A minibinder against leucine-rich repeats from Rubripirellula obstinata

We start with a minibinder of 87 residues that lays one strand alongside a strand of its target and rests a helix on either side. The target is a Rubripirellula obstinata sequence with two leucine-rich repeats, possibly one domain of a larger protein. Every structure and binding outcome here is computed rather than measured.

The target: MQANVQCVYLRCLPANDNDLRAIGSFHRCEAIDLGGTDISDAGVHHLVGMTNLQYLFLWHTGISDASVDSITNLPQLQILSVYNTAITDHGVKILNRSLPNCLICLEDDRYLFGDYRDSEALNLFLAT

The starting design: MNKKKEKFLKQMLKKFNEKDEKGKNYFIFAENDDGDLDVYSVKLDDEDGEYTLAKVEDDDIDFDDEDLSYSDIQDFNSLSDLLEALA

Folding the sequences together gives this model.
């Protein structure tokens, strides 16, 4: 029977934009880790419509400021990791302003905190 | 979220925060028709490029454990074919 995918943990596999197209069909998915994969800005477009997505890890991928608009359209995003990408400081400022409830993970263990409140998931993440 | 999902979320968030580490196991979590959480292992055979999807039978999963028990093993020629089987 049809699976209701909630989490995709596939970091460092040679996943590409076509694979992200398939992941985009998981409309109830809450968490994606595709860090260290071969995705690019074109792949990120497939995430538009994943309205339940709360945790998105795209570190060490080929995405750039061209992905910012798609990412800002994720209404429930709580943790975003984009370090070691081509997203610039300008792109990061837009993400931080546009996603006021989202923690943004940057290089060298630096974080930009949004207006988040005490949540179990965020507390667990930061405790590591 | 049920207790099994909550437990795996805690483990997953710890793995997500590990930077630049390549995991030994790759996972997809899916809710079944009974509202329970099924955990699927994904593996890639680097030599032939085939992907294996298998249901993890263990109740107490350590993401770094290589001795997990599996059922419902399926092979795919590509990751996208594997992902489409779960859609």

On the binder's first strand, Phe27, Phe29 and Glu31 form backbone hydrogen bonds with the target between Asn4 and Tyr9. The first helix sets Phe16 among target Tyr9, Ala31, Ile32, Asp33 and Phe57. The second brings Leu79, Leu83 and Leu86 to the surface around target Asp19 and Phe26. Each mutant is built on and compared with the best design so far, which we call the template.

We begin with p.Lys15Glu, a charge reversal in the first helix, where the lysine lies against target Tyr9. Predicted affinity stands level with that of the template. The glutamate hydrogen-bonds to Tyr9 and forms a salt bridge with target Arg11. Contacts elsewhere along the helix come and go, which may offset the attraction.

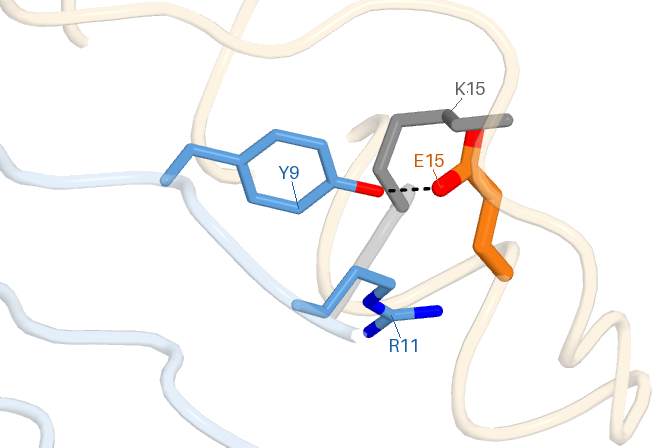
The site of p.Lys15Glu, with the old side chain in gray, the new one in orange, and target Tyr9 and Arg11 in blue. Only one of the repeated predictions is pictured each time, with dashes for its possible hydrogen bonds; the discussion ignores those that don't recur across predictions.

In the first strand, p.Glu31Val replaces a residue whose backbone pairs with target Asn4. The computed result is unaltered binding. Valine, which suits strands, keeps the pairing and also touches target Gln6. The backbone probably does the useful work here.

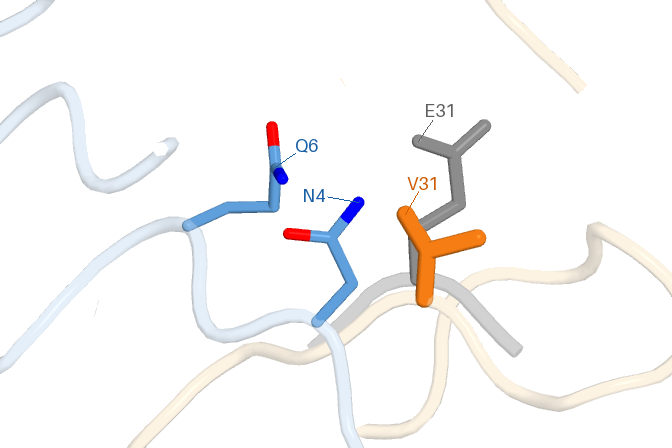
The mutation p.Glu31Val beside target Asn4 and Gln6.

At the binder's tail, p.Ala87His enlarges a residue that only grazes target Gln2, Ser25 and Phe26. The predicted verdict is neutral. Histidine lies against target Ala22, Ser25 and Phe26 and hydrogen-bonds to the Ala22 backbone, while its own backbone bonds to Gln2. Chain ends are often mobile, so these contacts may be worth little.

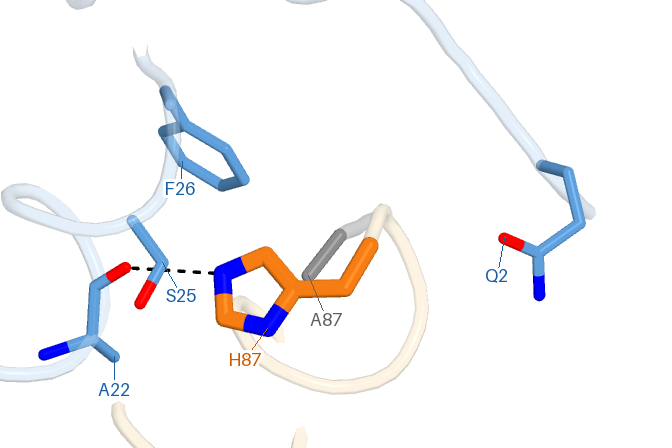
The mutation p.Ala87His with target Gln2, Ala22, Ser25 and Phe26.

Back in the first strand, p.Ala30Lys replaces an alanine resting on target Val5. The mutant is expected to bind as before. Lysine keeps that contact and reaches target Asn4, but finds no acidic partner, which may be why its charge brings nothing.

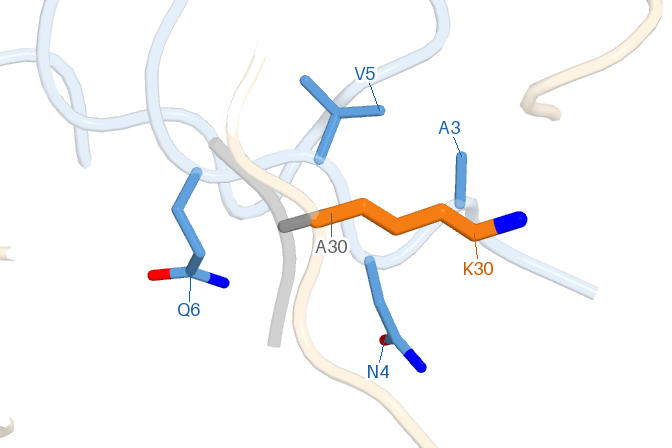
Target Ala3, Asn4, Val5 and Gln6 around p.Ala30Lys.

The mutation p.Glu21Lys reverses a charge in a binder loop that just brushes target Arg11 and Cys12. It is predicted to leave binding unchanged. The lysine leans on target Trp59, and its backbone hydrogen-bonds to Arg11. Holding a flexible residue in place may cost about as much as these contacts return.

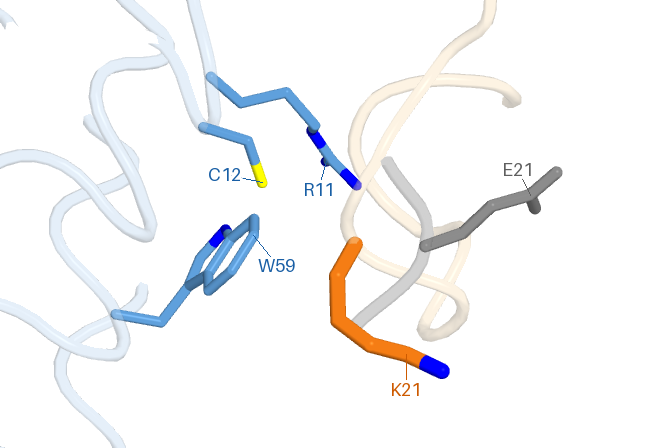
The mutation p.Glu21Lys with target Arg11, Cys12 and Trp59.

With p.Lys14Met, we remove the charge from a first-helix residue that touches target Thr128. Modelled affinity matches the template's. Methionine finds no lasting contact, and binder Asn17 loses its hydrogen bond to the backbone of target Phe125. These links to the target's far end seem dispensable.

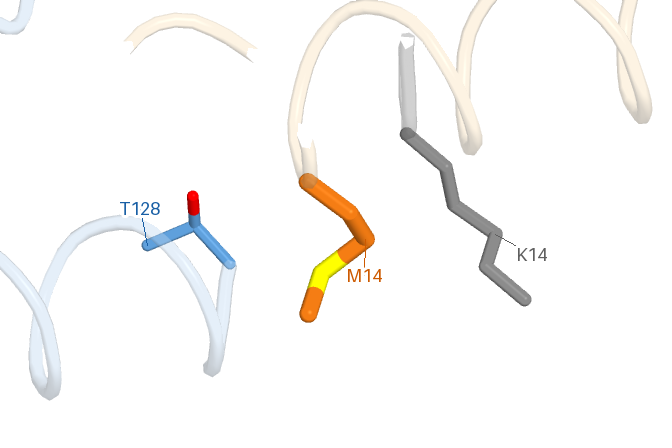
The mutation p.Lys14Met and target Thr128.

Now take p.Phe29Trp, in the middle of the paired strand. The phenylalanine bonds through its backbone to target Gln6 and Cys7, and sits against Cys7. Binding is computed to be unaltered. Tryptophan makes the same contacts, suggesting that the larger ring has room but nothing more to grip.

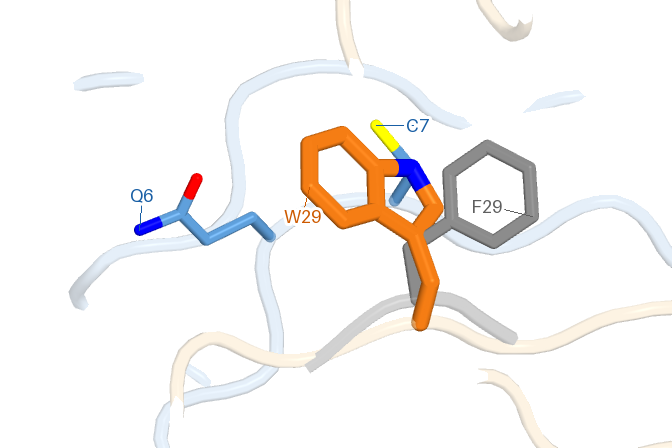
Target Gln6 and Cys7 beside p.Phe29Trp.

In the second helix, p.Leu79Glu puts an acid where leucine meets target Leu10, Ala15 and Asp19. The prediction comes back neutral. Glutamate loses Leu10 and sits near the like charge of Asp19, which would ordinarily be unfavorable. Binder Ile28 picks up the Leu10 contact, perhaps compensating.

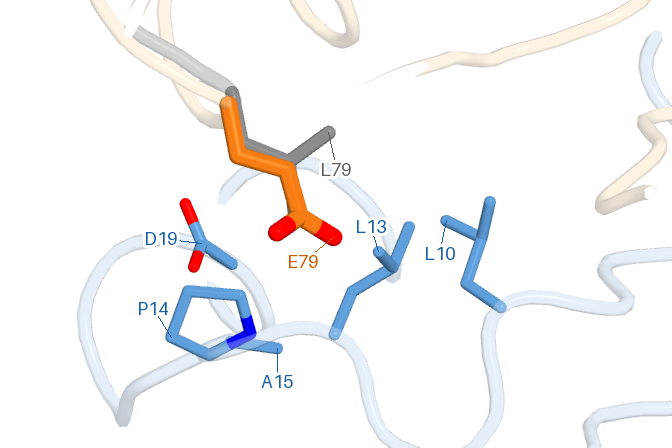
The mutation p.Leu79Glu with target Leu10, Leu13, Pro14, Ala15 and Asp19.

The mutation p.Asn17Ser shortens a first-helix residue that touches target Phe125 and Thr128, hydrogen-bonding to Thr128 and to the Phe125 backbone. The binder is predicted to engage the target as readily as before. Serine gives all this up and only skims target Tyr83, while binder Leu13 gains contact with target Ile79. Hydrogen bonds that water could replace often add little, and that may apply here.

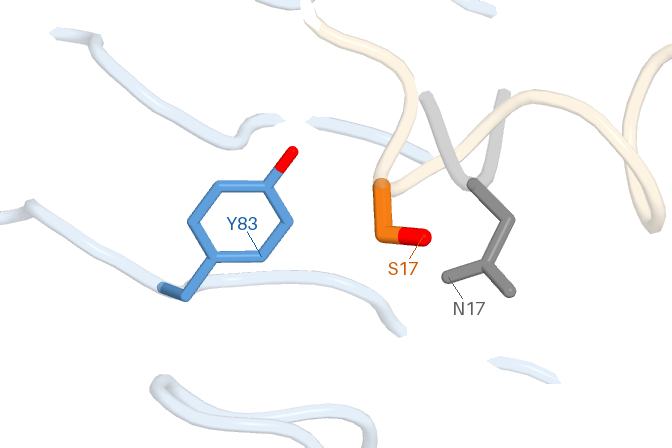
The mutation p.Asn17Ser near target Tyr83, with the old binder overlaid on the new pose.

In the first strand, p.Tyr26Leu replaces a ring that lies on target Leu10 and Leu13. Our calculations predict no change in binding. Leucine keeps both neighbors and adds target Tyr9, so an aliphatic side chain apparently covers this hydrophobic patch about as well as tyrosine.

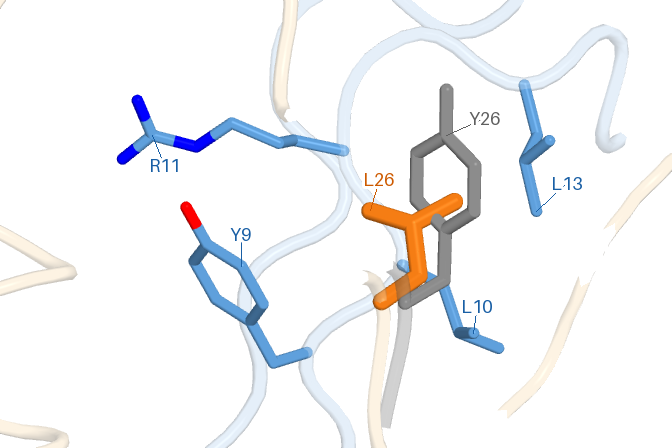
Target Tyr9, Leu10, Arg11 and Leu13 around p.Tyr26Leu.

Next comes p.Lys10His, where the first helix rests a lysine on target Leu124. Predicted affinity stays level with the template's. Histidine touches the same leucine, which suggests that a ring serves as well as the lysine's carbon chain.

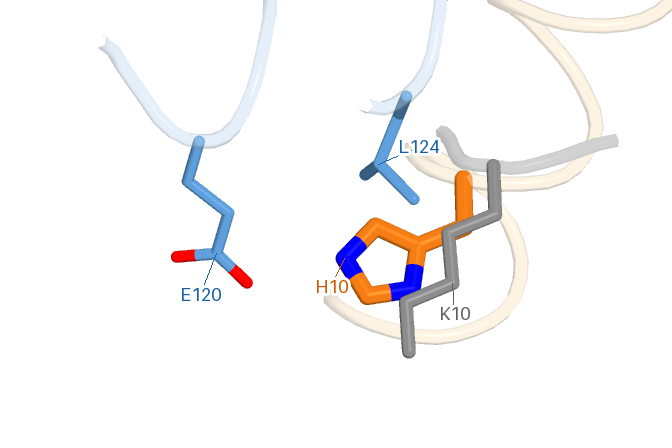
The mutation p.Lys10His with target Glu120 and Leu124.

With p.Glu31Gln, we return to the backbone partner of target Asn4 and swap its acid for an amide. Computed binding is unaltered. Glutamine keeps the pairing and adds a hydrogen bond and close contact with Asn4, while the first helix loses contacts with target Phe125 and Thr128. Glutamate, valine and glutamine fare alike, again pointing to the backbone as what matters.

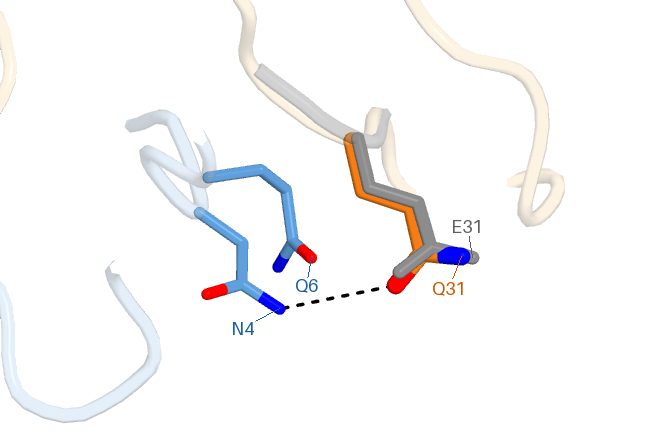
Target Asn4 and Gln6 beside p.Glu31Gln.

Along the same strand, p.Phe27Ile changes the residue whose backbone pairs with target Tyr9. The modelled verdict is neutral. The pairing survives, and binder Glu21 gains contacts with target Tyr9 and Arg11. Presumably either side chain supports the strand well enough.

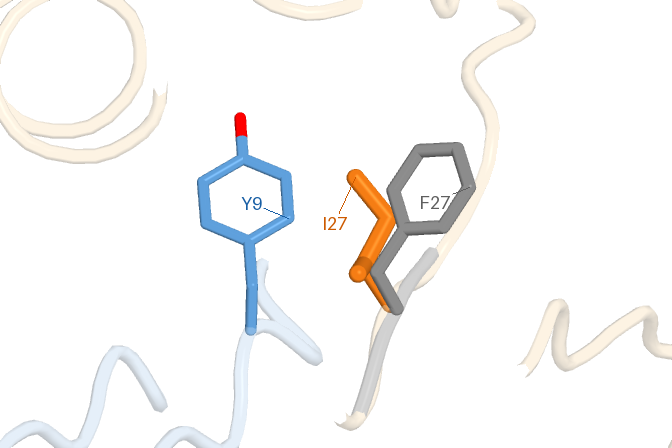
The mutation p.Phe27Ile and target Tyr9.

The mutation p.Ala87Gly strips the methyl group from the binder's tail, which sits loosely by target Gln2, Ser25 and Phe26. This mutant is expected to bind as the template does. Glycine hardly meets the target, though binder Leu86 gains a backbone hydrogen bond with target Ala3. Since neither enlarging nor shrinking it matters, position 87 looks peripheral.

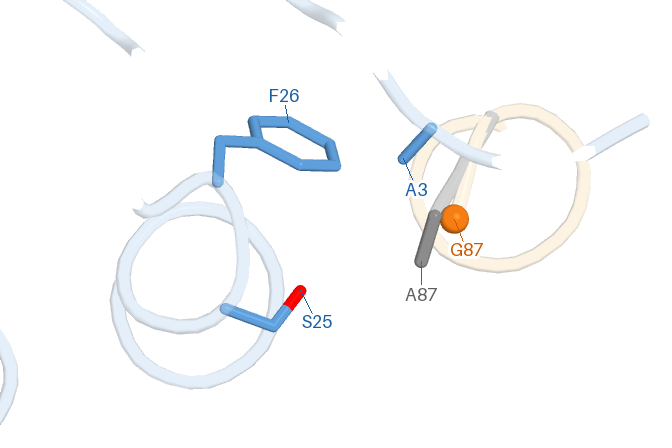
The mutation p.Ala87Gly with target Ala3, Ser25 and Phe26.

In p.Lys15Leu, a hydrophobic side chain replaces the lysine lying against target Tyr9. The change is predicted to leave binding where it was. Leucine keeps that contact. Positive, negative and nonpolar residues have all met Tyr9 from here with similar results, so charge seems unimportant at this position.

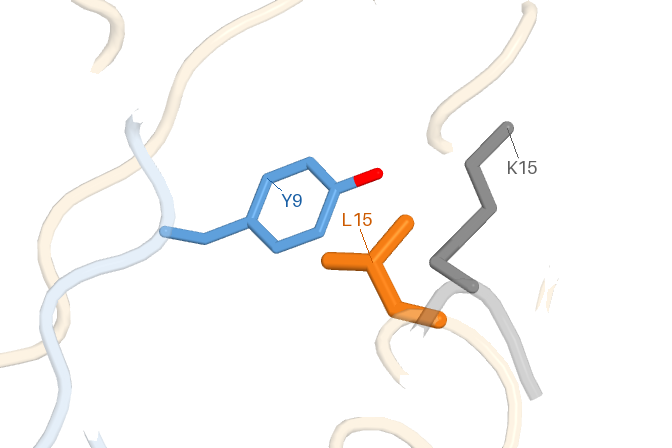
Target Tyr9 beside p.Lys15Leu.

Early in the first helix, p.Glu6Lys reverses a negative charge that sits close to target Glu120. Predicted affinity is on a par with the template's. The like-charge pairing disappears, but lysine settles on no target residue. Water probably screens the original repulsion, leaving little to relieve.

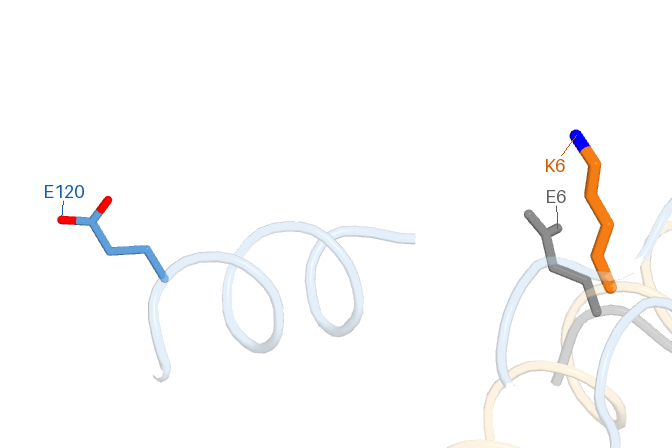
The mutation p.Glu6Lys and target Glu120.

With p.Tyr26His, we revisit the strand tyrosine that covers target Leu10 and Leu13. The computed result is tighter binding, and this mutant becomes the template. Histidine keeps both leucine contacts and adds a hydrogen bond to the backbone of target Arg11. Neither tyrosine nor leucine makes that bond, so the likely advantage is a compact ring that covers the patch while placing a nitrogen within reach of the target's main chain.

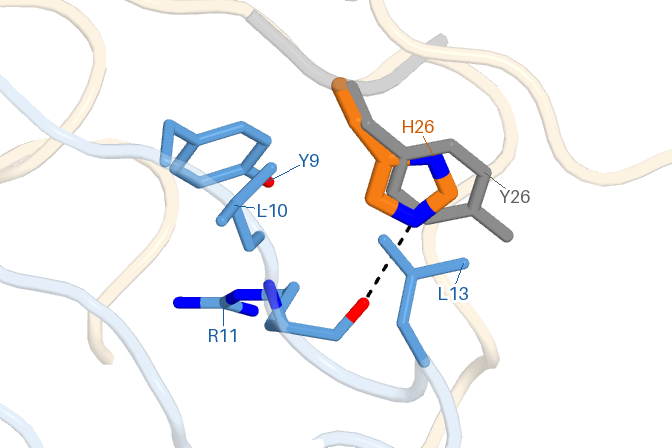
Target Tyr9, Leu10, Arg11 and Leu13 around p.Tyr26His.

Keeping binder His26, we turn to p.Phe16Met in the first helix. In this template's model, the phenylalanine lies against target Phe57, Cys105 and Tyr111, a somewhat different setting from the one it has in the starting design. The predicted verdict is a gain, and the mutation is kept. Methionine retains Phe57 and Cys105, leaves Tyr111, and reaches target Ile79, Ser81 and Phe125. Its flexible chain plausibly fits this largely hydrophobic surface better than a rigid ring. Shifts elsewhere may also count: binder Met12 meets target Ile32, and binder Tyr40 and Leu86 meet target Met1, while binder Lys5 sits less snugly against target Gln6.

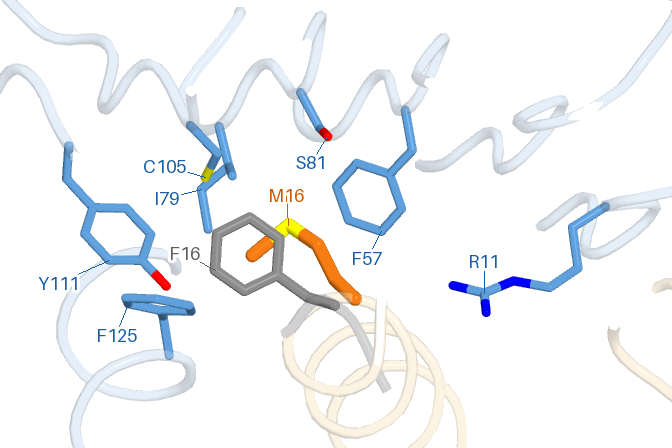
The mutation p.Phe16Met with target Phe57, Ile79, Ser81, Cys105, Tyr111 and Phe125.

The best design overall carries p.Tyr26His and p.Phe16Met and no other mutation. It is predicted to bind far better than the starting design, and its interface is modelled with confidence.

Its sequence: MNKKKEKFLKQMLKKMNEKDEKGKNHFIFAENDDGDLDVYSVKLDDEDGEYTLAKVEDDDIDFDDEDLSYSDIQDFNSLSDLLEALA

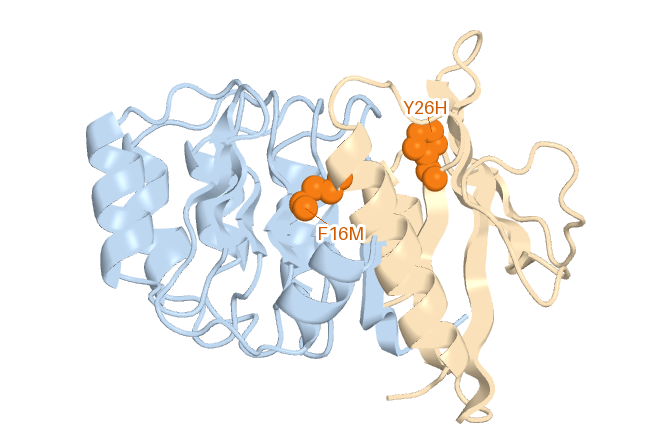
The whole final complex, with the target in pale blue, the binder in pale orange, and the side chains from p.Phe16Met and p.Tyr26His as orange spheres.

So what does this target want from a binder? The predictions favor a design in which binder positions 27, 29 and 31 pair with the target strand from Asn4 to Tyr9, with some freedom in their side chains. Hydrophobic residues flank that strand: binder Leu9, Met12 and Leu13 on one side, and Leu83 and Leu86 by target Phe26 on the other. Salt bridges join binder Lys5 to target Glu30 and binder Lys19 to target Asp109. None of these flanking or bridging residues is mutated here, so their value is inferred from the models alone.

The clearest predicted preferences lie at binder positions 26 and 16. Position 26 favors histidine, which can both cover target Leu10 and Leu13 and hydrogen-bond to the Arg11 backbone. With that in place, position 16 favors methionine, a pliable hydrophobic side chain for the surface around target Phe57, Ile79, Cys105 and Phe125.

No mutant is predicted to bind clearly worse, so what to avoid is mostly wasted effort: changing peripheral charges, reworking the binder's tail, or enlarging a strand residue whose backbone already pairs. Above all, avoid taking a new contact as proof of progress, because many appear in these models with no gain in predicted binding.